The starting design is a 68-residue minibinder that lays two helices against a largely helical face of a bacterial arginine repressor.

Target sequence: MRKFNKKQRWDLIRKIIHEKEISDQIQLLEALSHEGLKTTQATISRDLQELKVVKARIKPGIYKYSIFESTIYSNLIHQLGVFFYNFVNEIKGAGNQIVIKNIPGTAGTVAMLLDQMERNEILGTIAGLDTILVIVDSEENRIKLQKEFNDILTREP

Starting binder sequence: DEKEEKEEEELRRLLRAIRQVKRFIEENEEAGNDEQVRLLKRLRRQIRRAAARLRARIRRRRRRRRRR

Here is the predicted structure of the unmutated complex.
């Protein structure tokens, strides 16, 4: 009987949820057992929480386990697209700064979503009533980031 | 006039966004993404407040015109 350490168990969980449409812990336990790992629901529950596994919609009404980072980032990009489309009137840049003009009262909402993206090049944001100031770590990164924002703004979600 | 037309369009955009966020909330509730649900509900409250302020501004503008 081969003993799985925590790293090996997590790698197997990642493999299984990537390859199969696993939608609950019972299915995951069964799949792990087929691979030779027997464990408890309590252990798997803690593992899923530590791995930041979420249920991701793959079709209407159908969900599967997915790793949080890739699923959440895709969801944030989609949500940002919806917020840009509905709230943003204009995006301007100068130096290492981006200025985003919004419907009054929505700047904080858009800024909160921008912060959730956790972009390393964004040093911070300040939101007033109708304006977001985005501070970027360099002018080169500001130009790149502003292009990304403009691309998002011109897409209909 | 142009100012009223802009405000009416902005209100339509805010109301559309509330409906779209409702769908995001429902999807994340079905998926069990509790932290995302809490965030989206907070964002929806902010959007609702913005819509209420704008609606009040439009009503004040219309009252001014009727008294004129």
């Amino acid at each position: 009987m081969r003993k799985f350490n925590k790293k090996q168990r997590w790698d197997l969980i990642r493999k299984i949820i990537h390859e199969k449409e696993i939608s609950d812990q019972i299915q995951l336990l069964e799949a792990l057992s087929h691979e030779g790992l027997k464990t408890t629901q309590a252990t798997i529950s803690r593992d899923l929480q530590e791995l930041k596994v979420v249920k991701a919609r793959i079709k209407p009404g159908i969900y599967k386990y997915s790793i949080f980072e890739s699923t959440i980032y895709s969801n944030l990009i989609h949500q940002l697209g919806v917020f840009f489309y509905n709230f943003v009137n204009e995006i301007k840049g100068a130096g290492n700064q981006i200025v985003i003009k919004n419907i009054p009262g929505t700047a904080g909402t858009v800024a909160m979503l921008l912060d959730q993206m956790e972009r390393n090049e964004i040093l911070g944001t300040i939101a007033g009533l109708d304006t977001i100031l985005v501070i970027v770590d360099s002018e080169e990164n500001r130009i790149k980031l502003q292009k990304e924002f403009n691309d998002i703004l011109t897409r209909e979600p | 006039d142009e100012k009223e037309e802009k405000e009416e369009e902005e209100l339509r955009r805010l109301l559309r966004a509330i409906r779209q966020v409702k769908r995001f909330i429902e999807e994340n509730e079905e998926a069990g993404n509790d932290e995302q649900v809490r965030l989206l509900k907070r964002l929806r409250r902010q959007i609702r407040r913005a819509a209420a302020r704008l609606r009040a501004r439009i009503r004040r503008r219309r009252r001014r015109r009727r008294r004129r």

The binder's first helix runs along the target helix bearing His78, Val82, Phe83, Asn86 and Phe87. One end reaches target Ile103, and the other lies near target Arg57 and Tyr63. The binder's second helix also meets target Phe83 and Phe87, and covers the stretch from Gly105 to Gln116. All structures and outcomes described here come from computation, and none has been measured. Each round makes one or more replacements in the best design so far, called the parent.

Round 1 makes E30D, and the binder is expected to bind about as tightly as before. Glu30, near the end of the binder's first helix, hydrogen-bonds to target Tyr63 and rests against it. Aspartate keeps the charge but is one carbon shorter and only grazes the tyrosine. Binder Ala31 also loses contact with target Lys55. These peripheral contacts appear to contribute little, and the parent is kept.

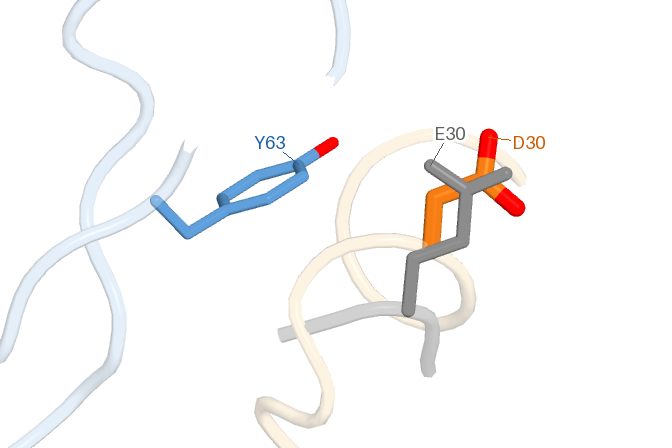
E30D beside target Tyr63, with the old side chain in gray, the new one in orange and the target in blue. These views use one predicted model apiece and draw its polar contacts as dashes; only those that persist from model to model count as bonds in the text.

Round 2 introduces I47Y, and the binder is now predicted to bind far less readily. In the parent, Ile47 of the second helix fits against target Phe83, Phe87 and Thr109. The variant has no reliable modelled pose, so its contacts cannot be read. A long, rigid ring tipped with a hydroxyl is probably a poor match for a site that suits a compact hydrocarbon. Isoleucine stays.

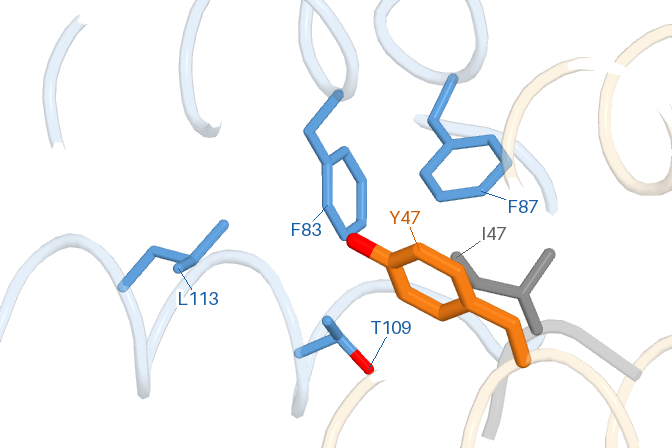
I47Y with target Phe83, Phe87, Thr109 and Leu113.

In round 3, modelling suggests that L14I gains affinity for the target. Leu14, in the binder's first helix, lies against target Phe87 and Ile103. Isoleucine keeps the contact with Ile103 and meets target Thr106 in place of Phe87. The two side chains are equal in size and similarly hydrophobic, so the benefit plausibly comes from shape, with a branch nearer the backbone fitting this corner better. The variant becomes the parent.

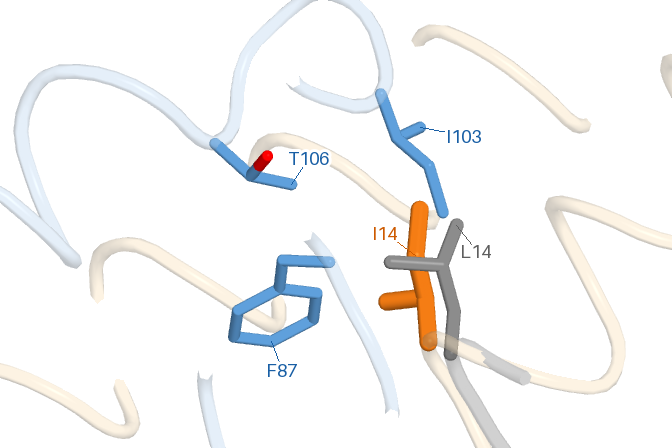
L14I with target Phe87, Ile103 and Thr106.

With R16Y in round 4, the binder is expected to bind less tightly. Arg16 of the first helix leans on target Tyr85 and hydrogen-bonds to target Asn86. Tyrosine touches Asn86 but forms no such bond and leaves Tyr85. Binder Gln20, a helical turn away, loses its own hydrogen bond to Asn86 as well. The ring seems unable to stand in for a flexible hydrogen-bond donor, and Arg16 is retained.

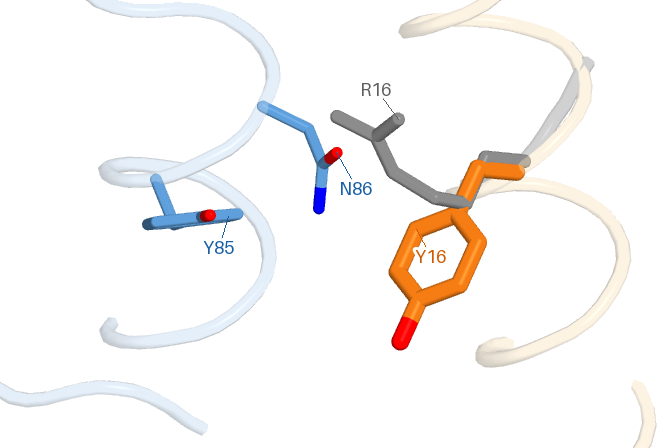
R16Y with target Tyr85 and Asn86.

Round 5 combines R13A, Q20D, R42P and R53G, and predicted binding falls sharply. In the parent's first helix, Arg13 hydrogen-bonds to target Asn89 and the backbone of target Asn86, while Gln20 bonds to Asn86 and rests on target Val82. In the second helix, Arg42 lies on target Met112 and Arg53 skims target Gly105. No dependable pose emerges for the variant. Shortening the polar side chains could remove their bonds, and proline and glycine both tend to destabilize helices, but the causes cannot be separated. The set is discarded.

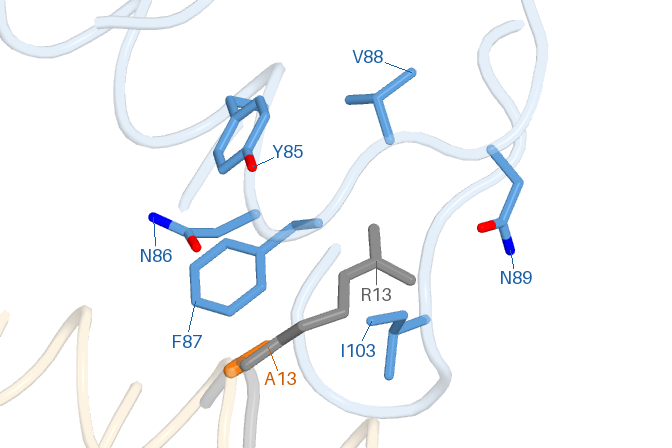
R13A with target Asn86, Asn89, Ile103 and neighboring residues.

Round 6 brings L43W, which costs the binder affinity in the model. Leu43 of the second helix sits among target Phe83, Thr109 and Met112. Tryptophan still touches Phe83 but trades the other partners for target Gln79 and Leu113, and binder Val21 loses its contact with Phe83. The bulky indole apparently rearranges the packing between the helices without improving it. Leucine remains.

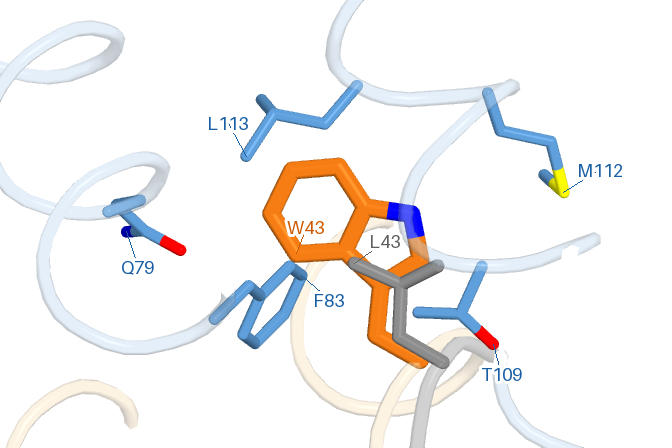
L43W with target Gln79, Phe83, Thr109, Met112 and Leu113.

With R13N alone in round 7, the binder is expected to bind far less tightly. Besides hydrogen-bonding to target Asn89 and the Asn86 backbone, binder Arg13 packs against target Asn86 and Ile103. The variant cannot be placed with confidence. Asparagine is polar too, but it is uncharged and probably too short to span these partners. Arg13 is kept, and its importance suggests that losing it may have contributed to the result of round 5.

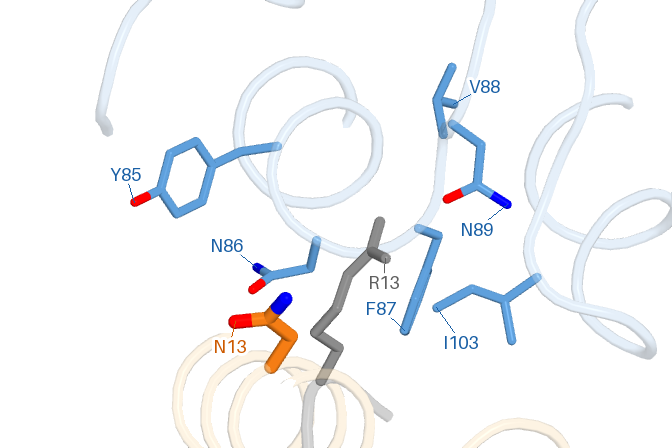
R13N with target Asn86, Asn89, Ile103 and the surrounding residues.

Round 8 makes N33D, and the binder is predicted to bind much as before. Asn33, in the loop joining the binder's helices, only brushes target Val54 and Lys55, and aspartate makes no lasting contact. Binder Ile14 also loses target Thr106, and binder Gln36 loses target Ile72, without evident cost. A small polar residue seems to offer little here, whether charged or neutral. The parent is unchanged.

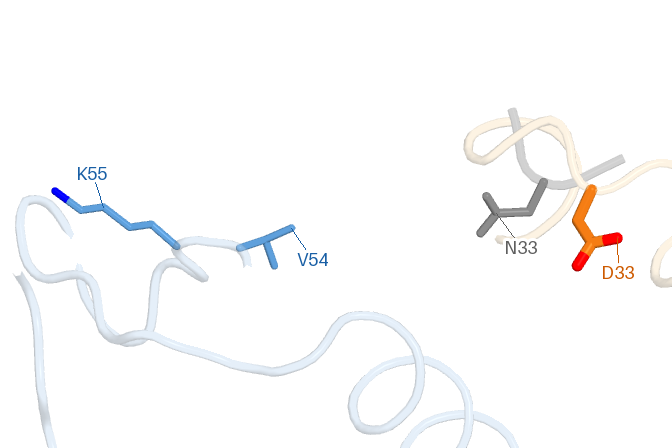
N33D with target Val54 and Lys55.

In round 9, modelling indicates a large loss of affinity upon A17I. Ala17 of the first helix points its methyl group at target Asn86 and Phe87. Isoleucine touches both and adds target Val82 and Phe83, so a longer list of contacts need not mean a better fit. The likely explanation is that the helix approaches the target too closely here to accommodate a larger side chain comfortably. Alanine is retained.

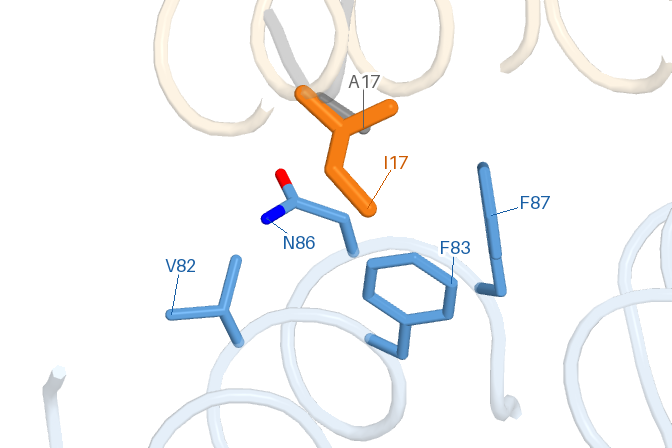
A17I with target Val82, Phe83, Asn86 and Phe87.

With F24Y, E27Y, A31I and Q46H together in round 10, the binder is expected to bind less tightly. In the first helix, Tyr24 keeps the phenylalanine's packing on target His78, Gln79 and Val82 and adds a hydrogen bond to His78. Position 27 exchanges a faint contact with target Arg57 for faint ones with target Thr71 and Asn75. Position 31, which only grazed target Lys55, now meets target Phe68.

In the second helix, His46 rests on target Met112 but lacks the glutamine's hydrogen bond to target Thr109, and binder Gln36 leaves target Ile72. With gains and losses mixed, no single replacement can be blamed, and none is carried forward.

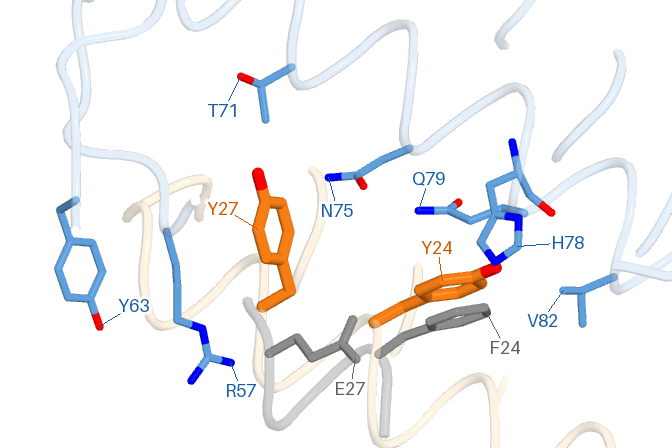
F24Y and E27Y with target Arg57, Tyr63, Thr71, Asn75, His78, Gln79 and Val82.

Round 11 introduces R16L, and the binder is now predicted to bind less readily. Leucine suits a helix, but it loses the arginine's contact with target Tyr85 and hardly reaches target Asn86, to which it cannot hydrogen-bond. Tyrosine gave up the same interactions in round 4. Both results suggest that this binder position benefits from arginine's reach and polar tip, and Arg16 stays.

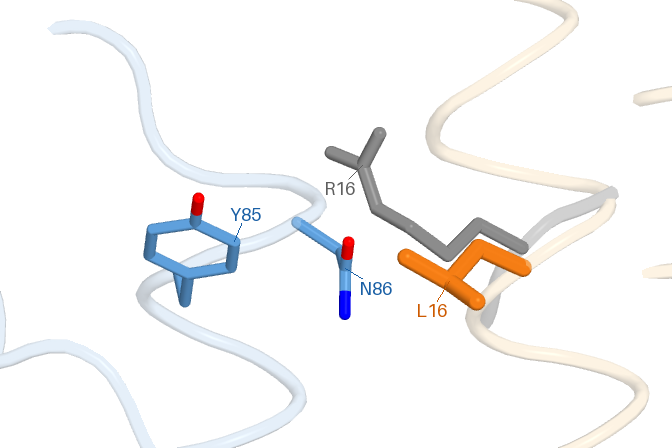
R16L with target Tyr85 and Asn86.

Round 12 makes A17E, and the modelled affinity drops steeply. No trustworthy pose is found. Glutamate would have to occupy the narrow space where binder Ala17 meets target Asn86 and Phe87, partly burying a charge as it did so. Since hydrophobic isoleucine also fares badly, size is the simplest shared explanation. The parent keeps its alanine.

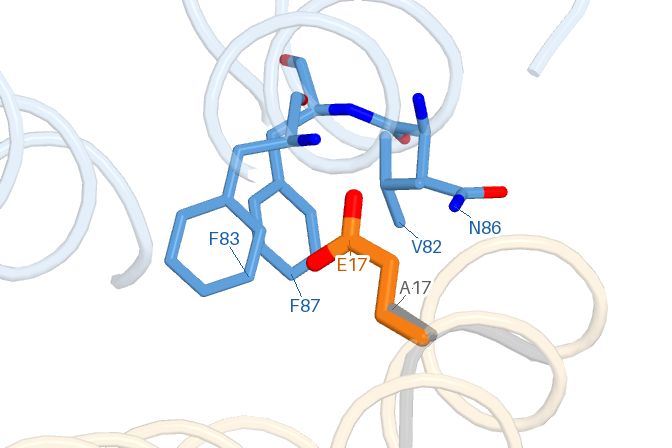
A17E overlaid on the parent's pose, with target Val82, Phe83, Asn86 and Phe87.

With I47Q in round 13, the binder is expected to bind far less tightly, and its position on the target is uncertain. Glutamine is much closer to isoleucine in size than tyrosine is, but it would bring a polar amide to target Phe83, Phe87 and Thr109. Aromatic rings are poor substitutes for the water that such a group gives up on burial. Together with round 2, this points to a need for compact, nonpolar packing, and binder Ile47 is retained.

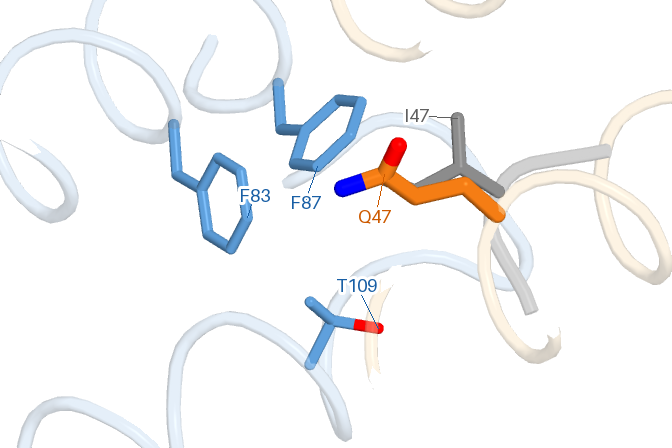
I47Q with target Phe83, Phe87 and Thr109.

Round 14 combines R13F, A17L, E27H and R53Y, and the binder is predicted to bind far less readily, with no convincing pose. Phenylalanine cannot supply the hydrogen bonds from binder Arg13 to target Asn86 and Asn89, and leucine enlarges the side chain facing target Asn86 and Phe87. Binder Glu27 and Arg53 make only glancing contact with target Arg57 and Gly105, respectively. Earlier rounds make positions 13 and 17 the likelier causes, though this set cannot prove it. The parent stands.

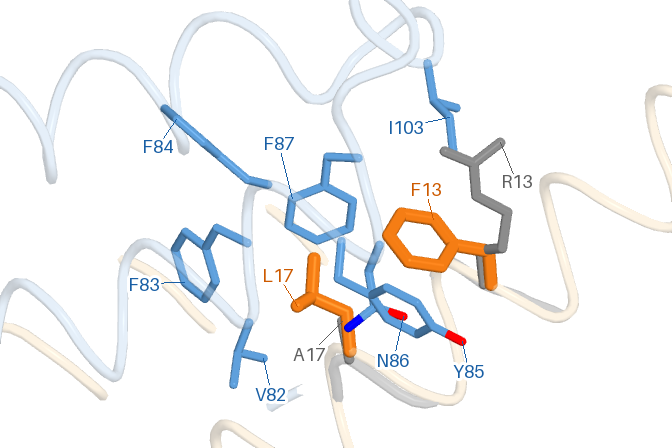
R13F and A17L overlaid on the parent's pose, with target Val82 through Phe87 and Ile103.

In round 15, modelling suggests that the binder gains affinity upon N33F. Where the loop asparagine merely brushed target Val54 and Lys55, phenylalanine packs against target Ile72. A large nonpolar ring can plausibly cover hydrophobic surface that neither asparagine nor aspartate exploits. This would explain why position 33 is indifferent to one replacement yet responds to another. The variant becomes the parent.

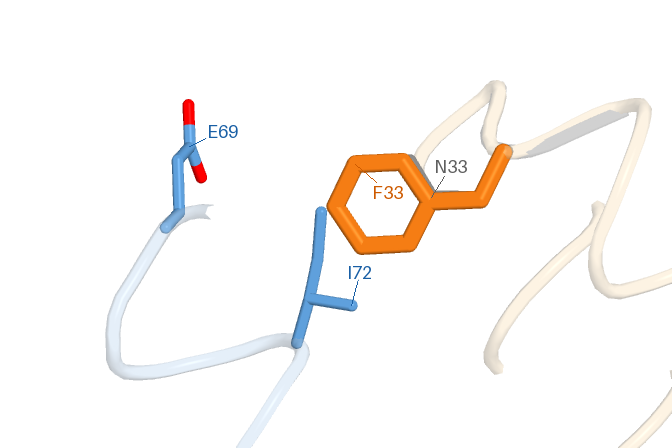
N33F with target Glu69 and Ile72, the earlier binder overlaid on the variant's pose.

With N28A in round 16, the binder is expected to bind about as tightly as the parent. Asn28 of the first helix only skims target Gln79, and alanine has no persistent target contact. There appears to be little interaction to lose, and the parent is kept.

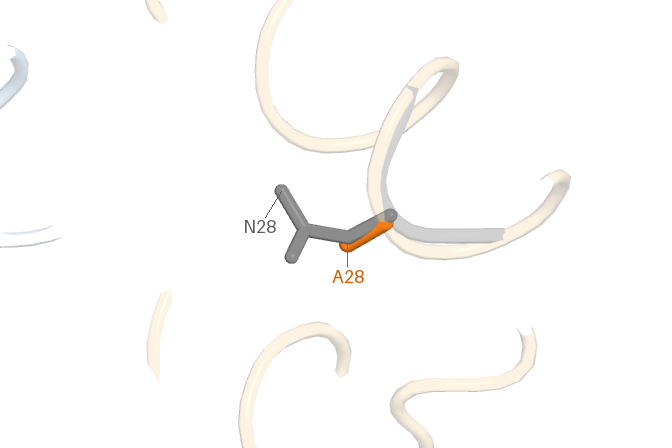
N28A, with the earlier binder overlaid on the variant's pose and no target residue near enough to draw.

Round 17 combines V21T, N28A, Q46M and R48E, and the binder is now predicted to bind more readily. In the first helix, Thr21 only grazes target Phe83, on which valine packed, and Ala28 again has no steady partner. In the second helix, Met46 gives up the glutamine's hydrogen bond to target Thr109 and lies across target Gly108, Thr109 and Met112. Position 48 makes no lasting target contact with either charge.

Methionine's flexible, nonpolar chain is an attractive explanation, especially as N28A alone made little difference. However, Q46M is not tested separately, so the gain belongs to the set, and all four replacements are carried forward.

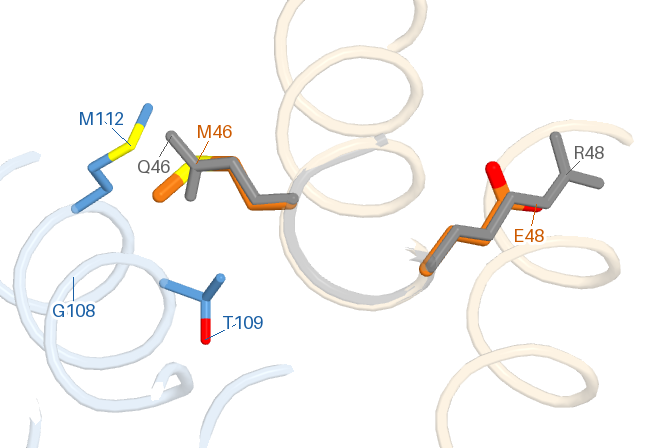
Q46M and R48E with target Gly108, Thr109 and Met112, the earlier binder overlaid on the variant's pose.

This variant is the best design overall. It carries L14I, V21T, N28A, N33F, Q46M and R48E, and is predicted to bind far more tightly than the starting design, through a confidently modelled interface.

Final binder sequence: DEKEEKEEEELRRILRAIRQTKRFIEEAEEAGFDEQVRLLKRLRRMIERAAARLRARIRRRRRRRRRR

In this complex, binder Ile14 touches target Phe87 as well as Ile103 and Thr106. Binder Phe33 nestles among target Val54, Phe68, Thr71 and Ile72.

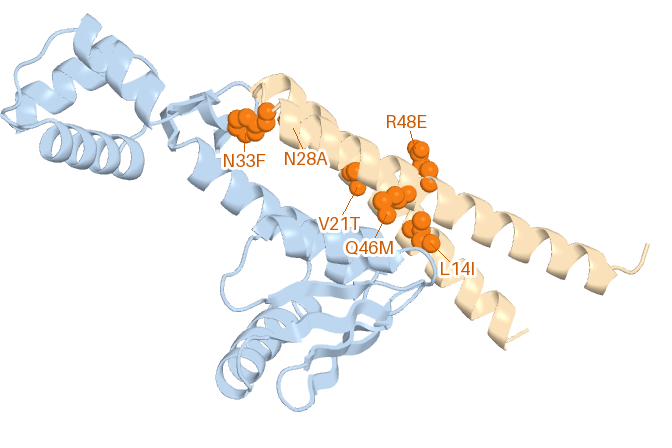
The final complex, with the target in pale blue, the binder in pale orange and side chains that differ from the start as orange spheres.

Against this target, the predictions favor a closely fitted nonpolar core over Phe83, Phe87 and Thr109, supplied by binder Leu43 and Ile47, with a small alanine at position 17. Around it they favor isoleucine at binder position 14 and phenylalanine at 33, the latter covering the patch around target Ile72. Methionine at 46 fits the best design, although its own contribution is unresolved, and binder Phe24 continues to cover target His78, Gln79 and Val82.

The polar region around target Asn86 and Asn89 is best served in these models by long hydrogen-bond donors, above all binder Arg13, supported by Arg16 and accompanied by Gln20. Binder positions 28 and 30 tolerate the smaller residues tried. The predictions argue against enlarging Ala17, placing bulky rings at 43 or 47, burying a polar group at 47, or giving up the arginines at 13 and 16.